Q: The target is a phosphohydrolase from Rhizobiaceae, or possibly one domain of it.

Target sequence: MSTILINTGRRVDPFNLMDYSFTAEELLKPLAKLCRYTGHTSRFYSVAEHTVHLINAVPMHLKRAVALHDLNEGLTNDLPRPFKQRLPDYVAFENSVQQHIFRLFDEPWENMAAIAEYDYRICADEMAQLFDEPYILPDAEPLGVHIIGWEWQVAETKLRNSFKFLGLL

Starting binder: NIEDELLSRGGMKKMIKKLEELIKAADEGNDEKLKKMLKELKKMMEDGDDLDAIFELMDEIQEYIEEEEIAQ

Computed backbone of the complex, before any changes:
């Protein structure tokens, strides 16, 4: 039996993640140290920073769904979309973990669809600002977010404070 | 600490209620600058668009409170 060790010292079965109750603190901490774009950006850019910017860009009633939408990556890491397209069992599993997290925090799963446009549009801001040659994402109106590249400690603190504000901690 | 008081838990509804109590206390203490900053914070929280701005104003209010405590 193979297990993974998470930041609280627990060992969890990675094939039965839906059998566990995770705290928001356990899941948000890795996000501050996970690189977006597989680390190809011109500077460090974390999943946590992405999440904070997206929270600030969506209407209030969608902010909890945004806060939760990538928490599964604290367990399964971030895999680029082209790879997922060839791994349908992985995508189904990832979806199941995401739904489990939404249920743990009593957030309607329907809101995942509602945030998808914002999640796509912020990529326009990110791609224009985080590469040596700015990339203009076609057919996506940027959200107008200024991308910083926070150090992980800053990103973690801001994400935690956002979670506290939203009642997730 | 004002951030701890407001962020303790219970979400927006409870934070607004605590903030209204703090505004009343500032009014009773004749601290018009504190009252104005707390009212601005309440409006920003009700609007709910920019959490970074909300947290920055919380920091400003905390600095003001600490300056008053030192001056006493």

A: Every structure and binding effect here is computed, reflecting a model's judgment of the interface rather than a measurement.

Q: Would L51V, in the binder's fourth helix, disrupt binding?

A: No, it greatly enhances predicted binding. The starting design has no reliably modelled position on the target, whereas V51 rests against target F165 and hydrogen-bonds through its backbone to target N56. The shorter side chain may let the helix sit closer, though there are no earlier contacts to compare. This variant becomes the incumbent, the design to beat.

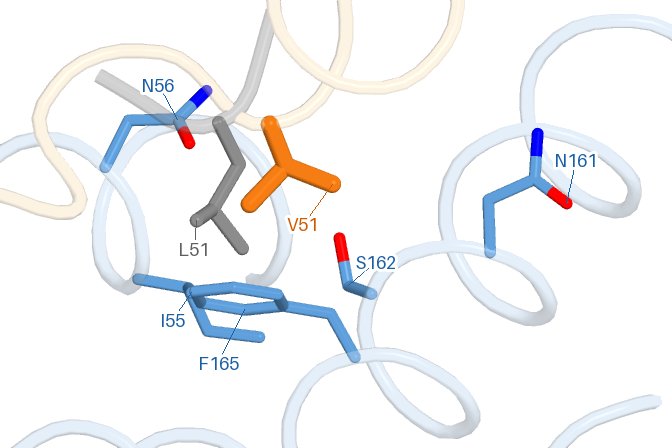
L51V near target I55, N56, N161, S162 and F165, with the old side chain gray, the new one orange and target residues blue. In every panel, a dashed line is a polar contact in that particular model; the text goes by what most predictions agree on, which may be fewer bonds.

Q: Does the K18N variant show enhanced affinity over the incumbent?

A: Yes, predicted affinity is enhanced. Position 18, in the binder's second helix, makes no lasting contact with the target as either lysine or asparagine. The mutation removes a positive charge, but the contacts do not explain the gain. K18N is carried forward.

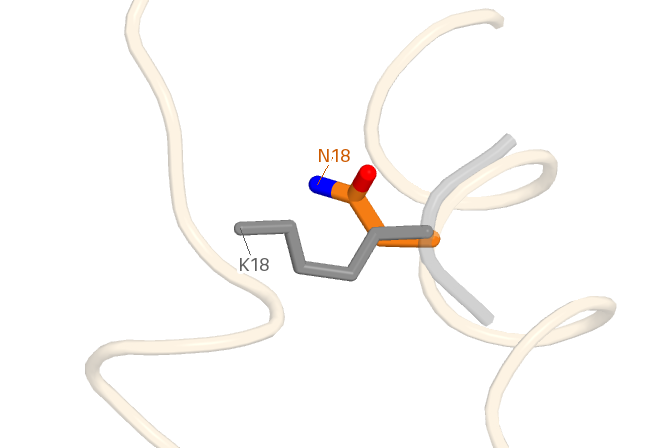
K18N, with no target residue near enough to draw.

Q: Does D52I, in the fourth helix, hurt binding?

A: Yes, predicted binding suffers badly. Binder D52 forms a salt bridge with target K158, which isoleucine cannot do. I52 instead lies against target V52, N56 and W150, and the binder shifts. Binder E3 loses its salt bridge to target K164, and the backbone hydrogen bond to target K63 passes from binder G48 to D49. The new contacts apparently cannot replace the charge pairing, so D52 stays.

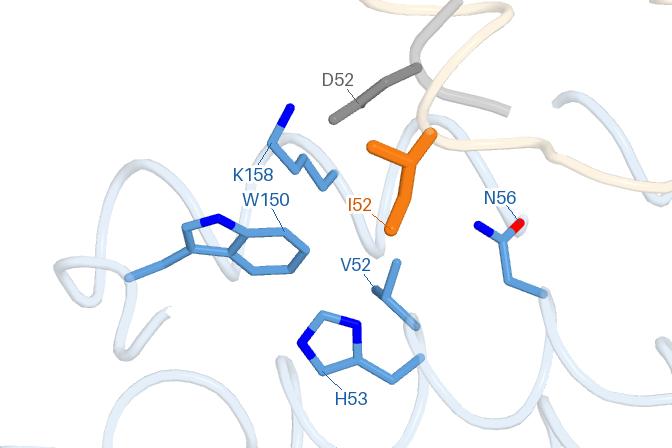
D52I with target V52, H53, N56, W150 and K158.

Q: Does F55L, further along that helix, weaken or strengthen the grip?

A: It is predicted to weaken it greatly. Binder F55 lies against target N161 and K164, while leucine meets target F165 instead. Binder L7 also moves from K164 to F165, binder M12 loses F165, and the E3 salt bridge goes. The broad aromatic ring may be what keeps these neighbours in place. The incumbent stands.

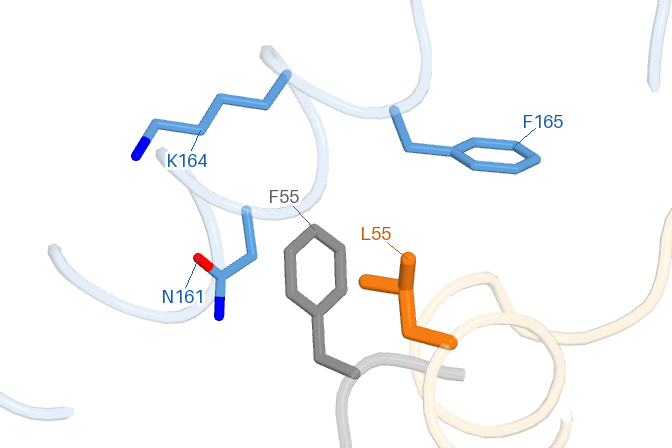
F55L with target N161, K164 and F165.

Q: Is a variant with both E3A and M12Q expected to keep, gain or lose binding?

A: It is likely to gain binding. In the first helix, A3 gives up the salt bridge to target K164. In the second, Q12 touches target M60 and F165 as methionine did, and adds a hydrogen bond between its backbone and that of F165. That bond may help, but neither mutation can be credited alone. The salt bridge seems dispensable, and both mutations join the incumbent.

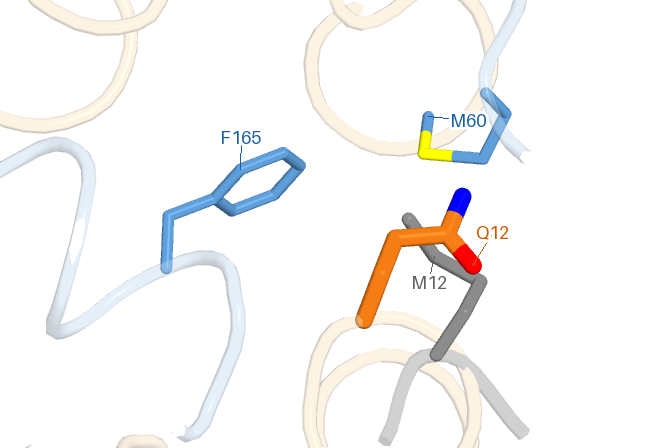
M12Q with target M60 and F165.

Q: Would D52I disrupt binding in this new background?

A: Yes, predicted binding falls. I52 again trades the salt bridge with target K158 for contact with target V52, N56 and W150, now with a backbone hydrogen bond to N56. The binder shifts, separating its R9 from target L169 and its Q12 from target M60. With E3 already gone, this points more directly to the K158 pairing as an anchor. D52 is retained.

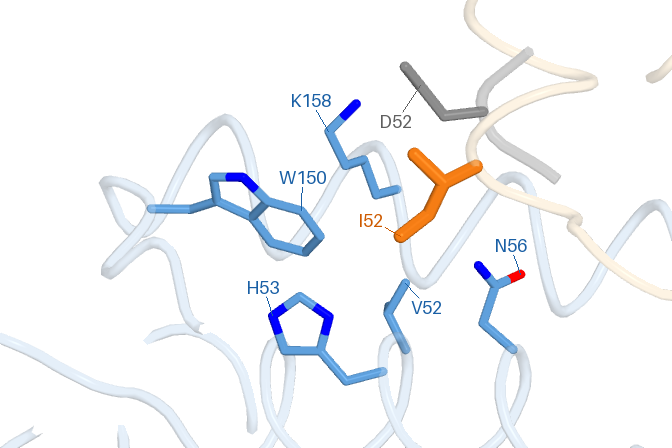
D52I beside target V52, H53, N56, W150 and K158.

Q: Does combining R9V and F55M enhance affinity over the incumbent?

A: No, predicted affinity is much diminished. Binder R9, in the loop after the first helix, reaches target L169, a contact the shorter valine loses. M55 leaves target N161 for F165, and the binder shifts, with its Q12 losing both the packing and the hydrogen bond at F165. This resembles the F55L rearrangement, though either mutation could contribute. Neither is kept.

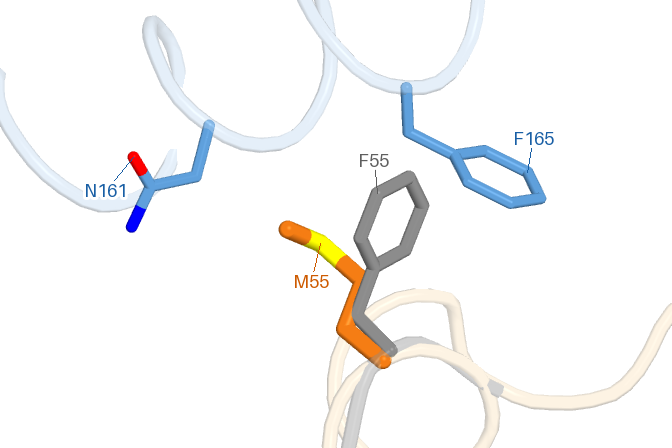
F55M with target N161 and F165, the old binder overlaid on the new pose.

Q: Does S8G, in that same loop, hurt binding?

A: Yes, the prediction is that it hurts. Binder S8 only grazes target K164 and G167, and glycine makes no stable contact. Its neighbour R9 also loses target L169, although binder D52 gains packing against target K158. Glycine's extra flexibility may loosen the loop that positions R9. Serine stays.

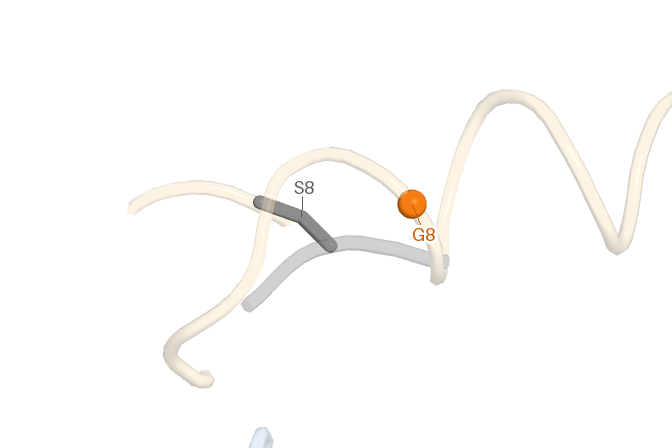
S8G, with no target residue within drawing range.

Q: Does G48D, in the loop before the fourth helix, weaken or strengthen the grip?

A: It weakens the modelled grip drastically. Binder G48 hydrogen-bonds through its backbone to target K63, but with aspartate the binder has no dependable placement at all. An acid near a lysine might look attractive, yet this spot probably needs glycine's small size or its unusual backbone angles. G48 is retained.

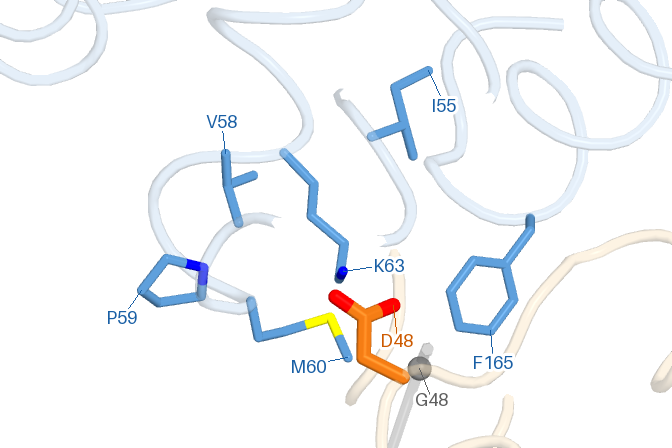
G48D overlaid on the earlier design's pose, with target I55, V58, P59, M60, K63 and F165.

Q: Should the L7S variant keep, gain or lose binding?

A: It is likely to lose a great deal. Binder L7, in the first loop, leans on target K164, whose long carbon chain offers a surface for a hydrophobic partner. Small, polar serine loses that contact, and binder R9 comes away from target L169 too. Leucine seems to steady the whole loop, and it stays.

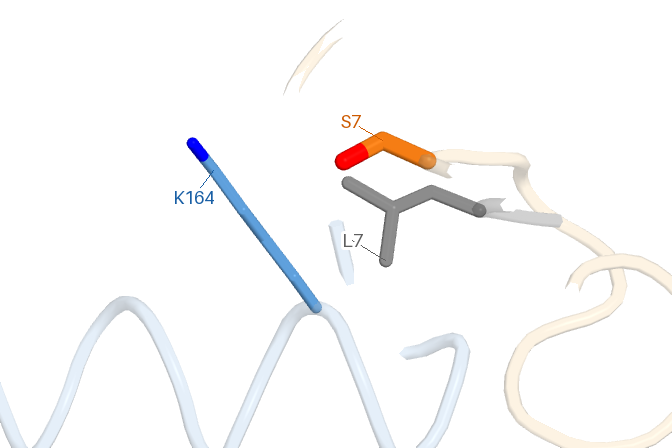
L7S with target K164.

Q: Would Q12V, in the second helix, disrupt binding?

A: No, it enhances predicted binding. Valine keeps the contacts with target M60 and F165, although the backbone hydrogen bond to F165 disappears. A compact nonpolar side chain plausibly suits these hydrophobic partners better than glutamine's polar amide does, enough to outweigh that bond. V12 enters the incumbent.

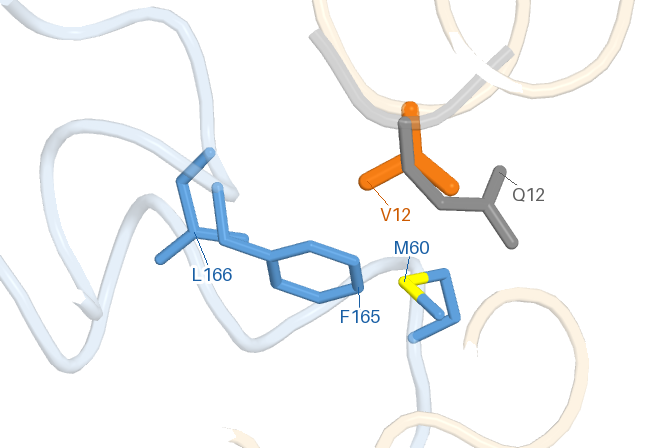
Q12V with target M60, F165 and L166.

Q: Does the L7F variant show enhanced affinity?

A: No, predicted affinity is diminished. Phenylalanine keeps leucine's contact with target K164 and also reaches target F165, so the contacts alone do not explain the decline. Taken with L7S, it suggests that the position wants a hydrophobic side chain of about leucine's size and shape. L7 remains.

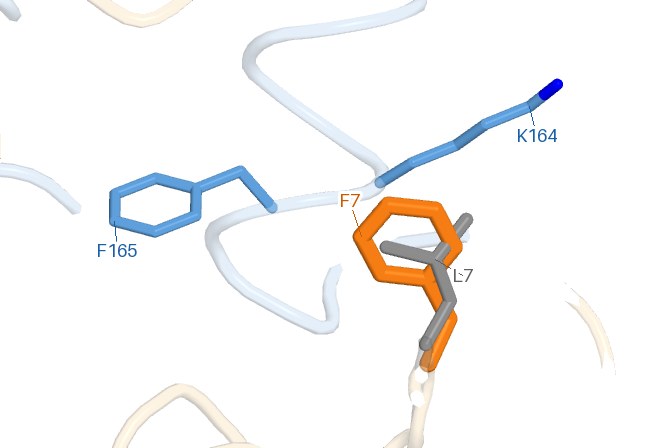
L7F with target K164 and F165.

Q: Does F55L hurt binding now that the binder carries V12?

A: Yes, predicted binding drops sharply. L55 keeps the contact with target N161 this time, but also reaches target F165, and the binder shifts. Binder L7 again swaps target K164 for F165, while binder V12 loses F165. Touching N161 is apparently not enough, and the ring's shape probably sets how the surrounding residues meet the target. F55 stays.

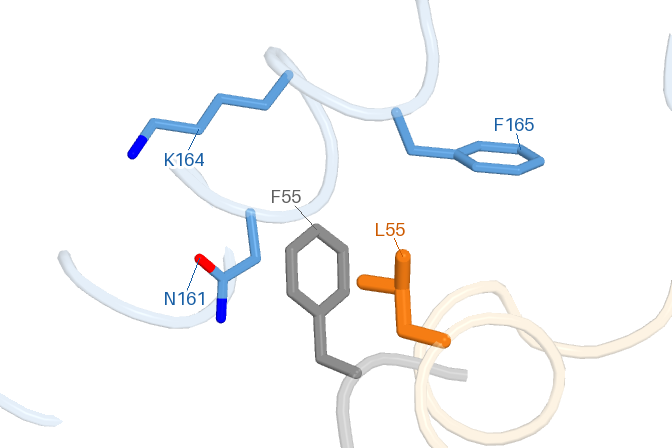
F55L beside target N161, K164 and F165.

Q: Does D49T, in the loop beside G48, weaken or strengthen the grip?

A: Neither, the predicted grip is essentially unchanged. Aspartate and threonine both just brush target N56, so the negative charge seems to contribute little at this position. With no clear gain, the incumbent keeps D49.

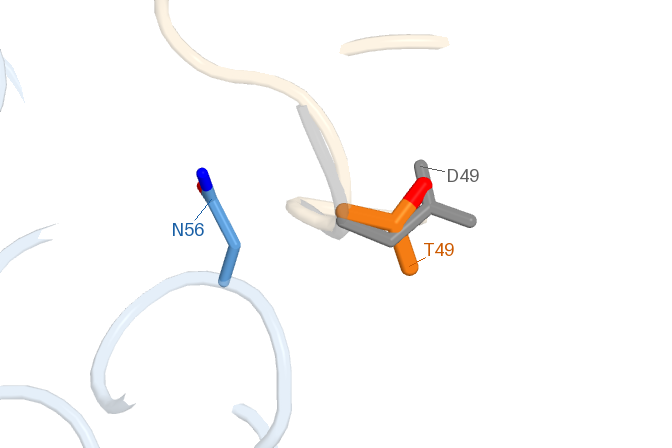
D49T with target N56.

Q: Is the K13E variant expected to keep, gain or lose binding?

A: It is likely to keep it. Position 13, in the binder's second helix, has no persistent target contact with either side chain, which probably explains why reversing its charge matters so little. The incumbent is unchanged.

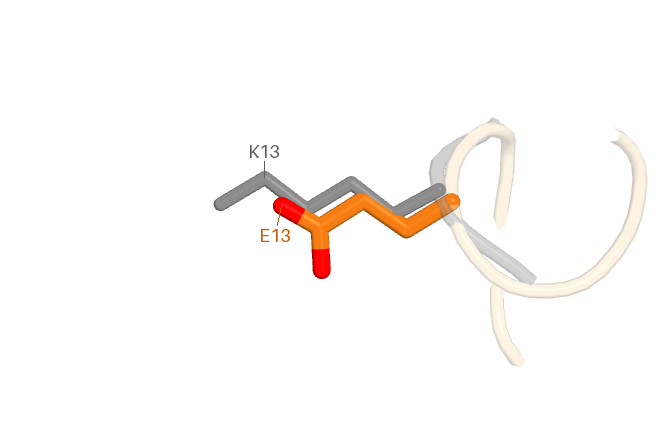
K13E, with no target residue close enough to show.

Q: Would D47P together with D52I disrupt binding?

A: Yes, predicted binding is severely disrupted. Position 47, in the third helix, only skims target M60 before and after. I52 gives up target K158 for target V52 and N56, and the binder shifts, pulling its V12 off target M60 and F165 and its M45 off F165. Proline may strain the helix, but its share is unknown, since D52I is already unfavorable alone. Both are dropped.

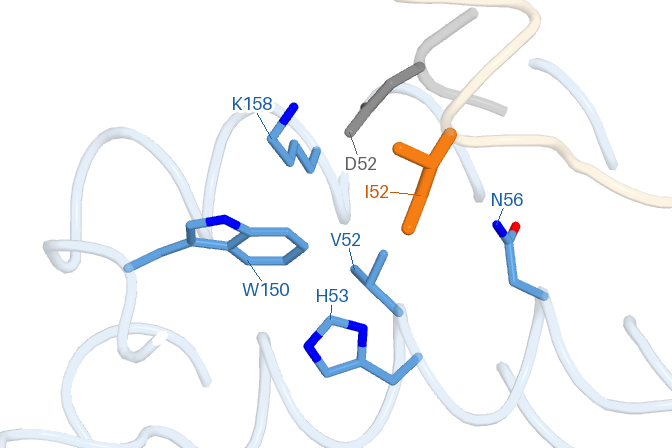
D52I among target V52, H53, N56, W150 and K158.

Q: Does pairing L7F with V12Q enhance affinity over the incumbent?

A: No, predicted affinity is far lower. F7 still meets target K164, and Q12 still meets target M60 and F165, but binder R9 loses a hydrogen bond to the backbone of target L169. Each of these side chains has separately fared worse than the incumbent's, so their costs may add up. Neither is adopted.

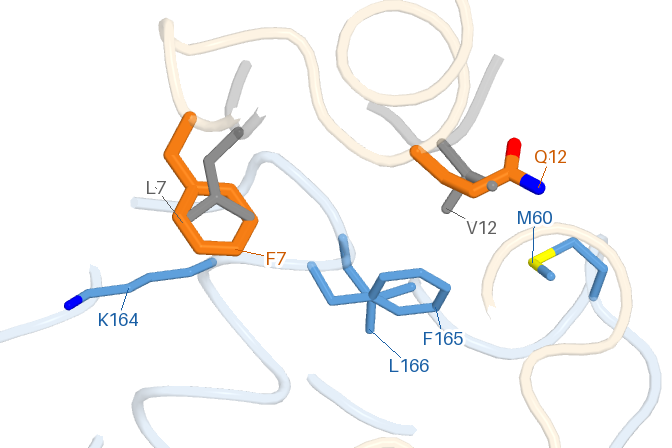
V12Q and L7F with target M60, K164, F165 and L166.

Q: Which design comes out best overall?

A: The incumbent established by Q12V, which differs from the start by E3A, M12V, K18N and L51V. Its predicted binding is far better than the starting design's, and its interface is modelled with confidence.

Final binder: NIADELLSRGGVKKMIKNLEELIKAADEGNDEKLKKMLKELKKMMEDGDDVDAIFELMDEIQEYIEEEEIAQ

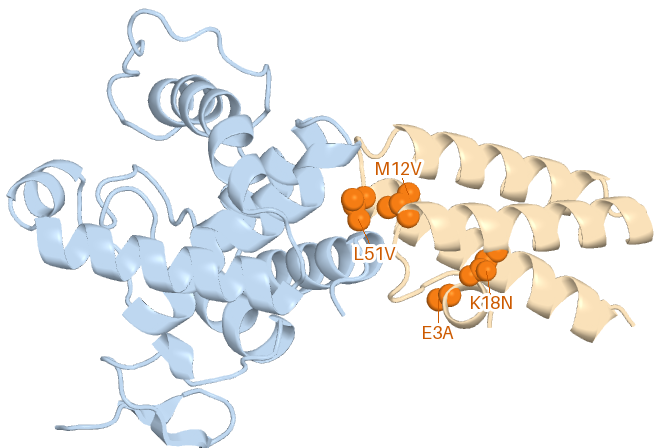
The whole final complex, with the target pale blue, the binder pale orange and side chains that differ from the start as orange spheres.

Q: What does this target want from a binder?

A: The predictions favor a hydrophobic cluster around target F165, supplied by binder V12, M15, M45, V51 and I54, with V12 also covering target M60. Compact valine is preferred to leucine at 51 and to glutamine at 12. Beside that cluster, they favor phenylalanine at binder position 55 against target N161, and leucine at 7 against target K164.

Polar contacts appear to fix the orientation. Binder D52 supplies an acid for target K158, the backbones of binder G48 and V51 bond to target K63 and N56, and binder R9 bonds to the backbone of target L169. Binder positions 13 and 49 tolerate the mutations tried, while asparagine at 18 is favored for reasons the contacts do not reveal.

The predictions argue against replacing the acid at 52 with a hydrophobe, putting aspartate at 48 or glycine at 8, giving up the ring at 55, or making position 7 either small and polar or aromatic. Extra contact with target F165 is no benefit in itself, especially when it displaces the residues already there.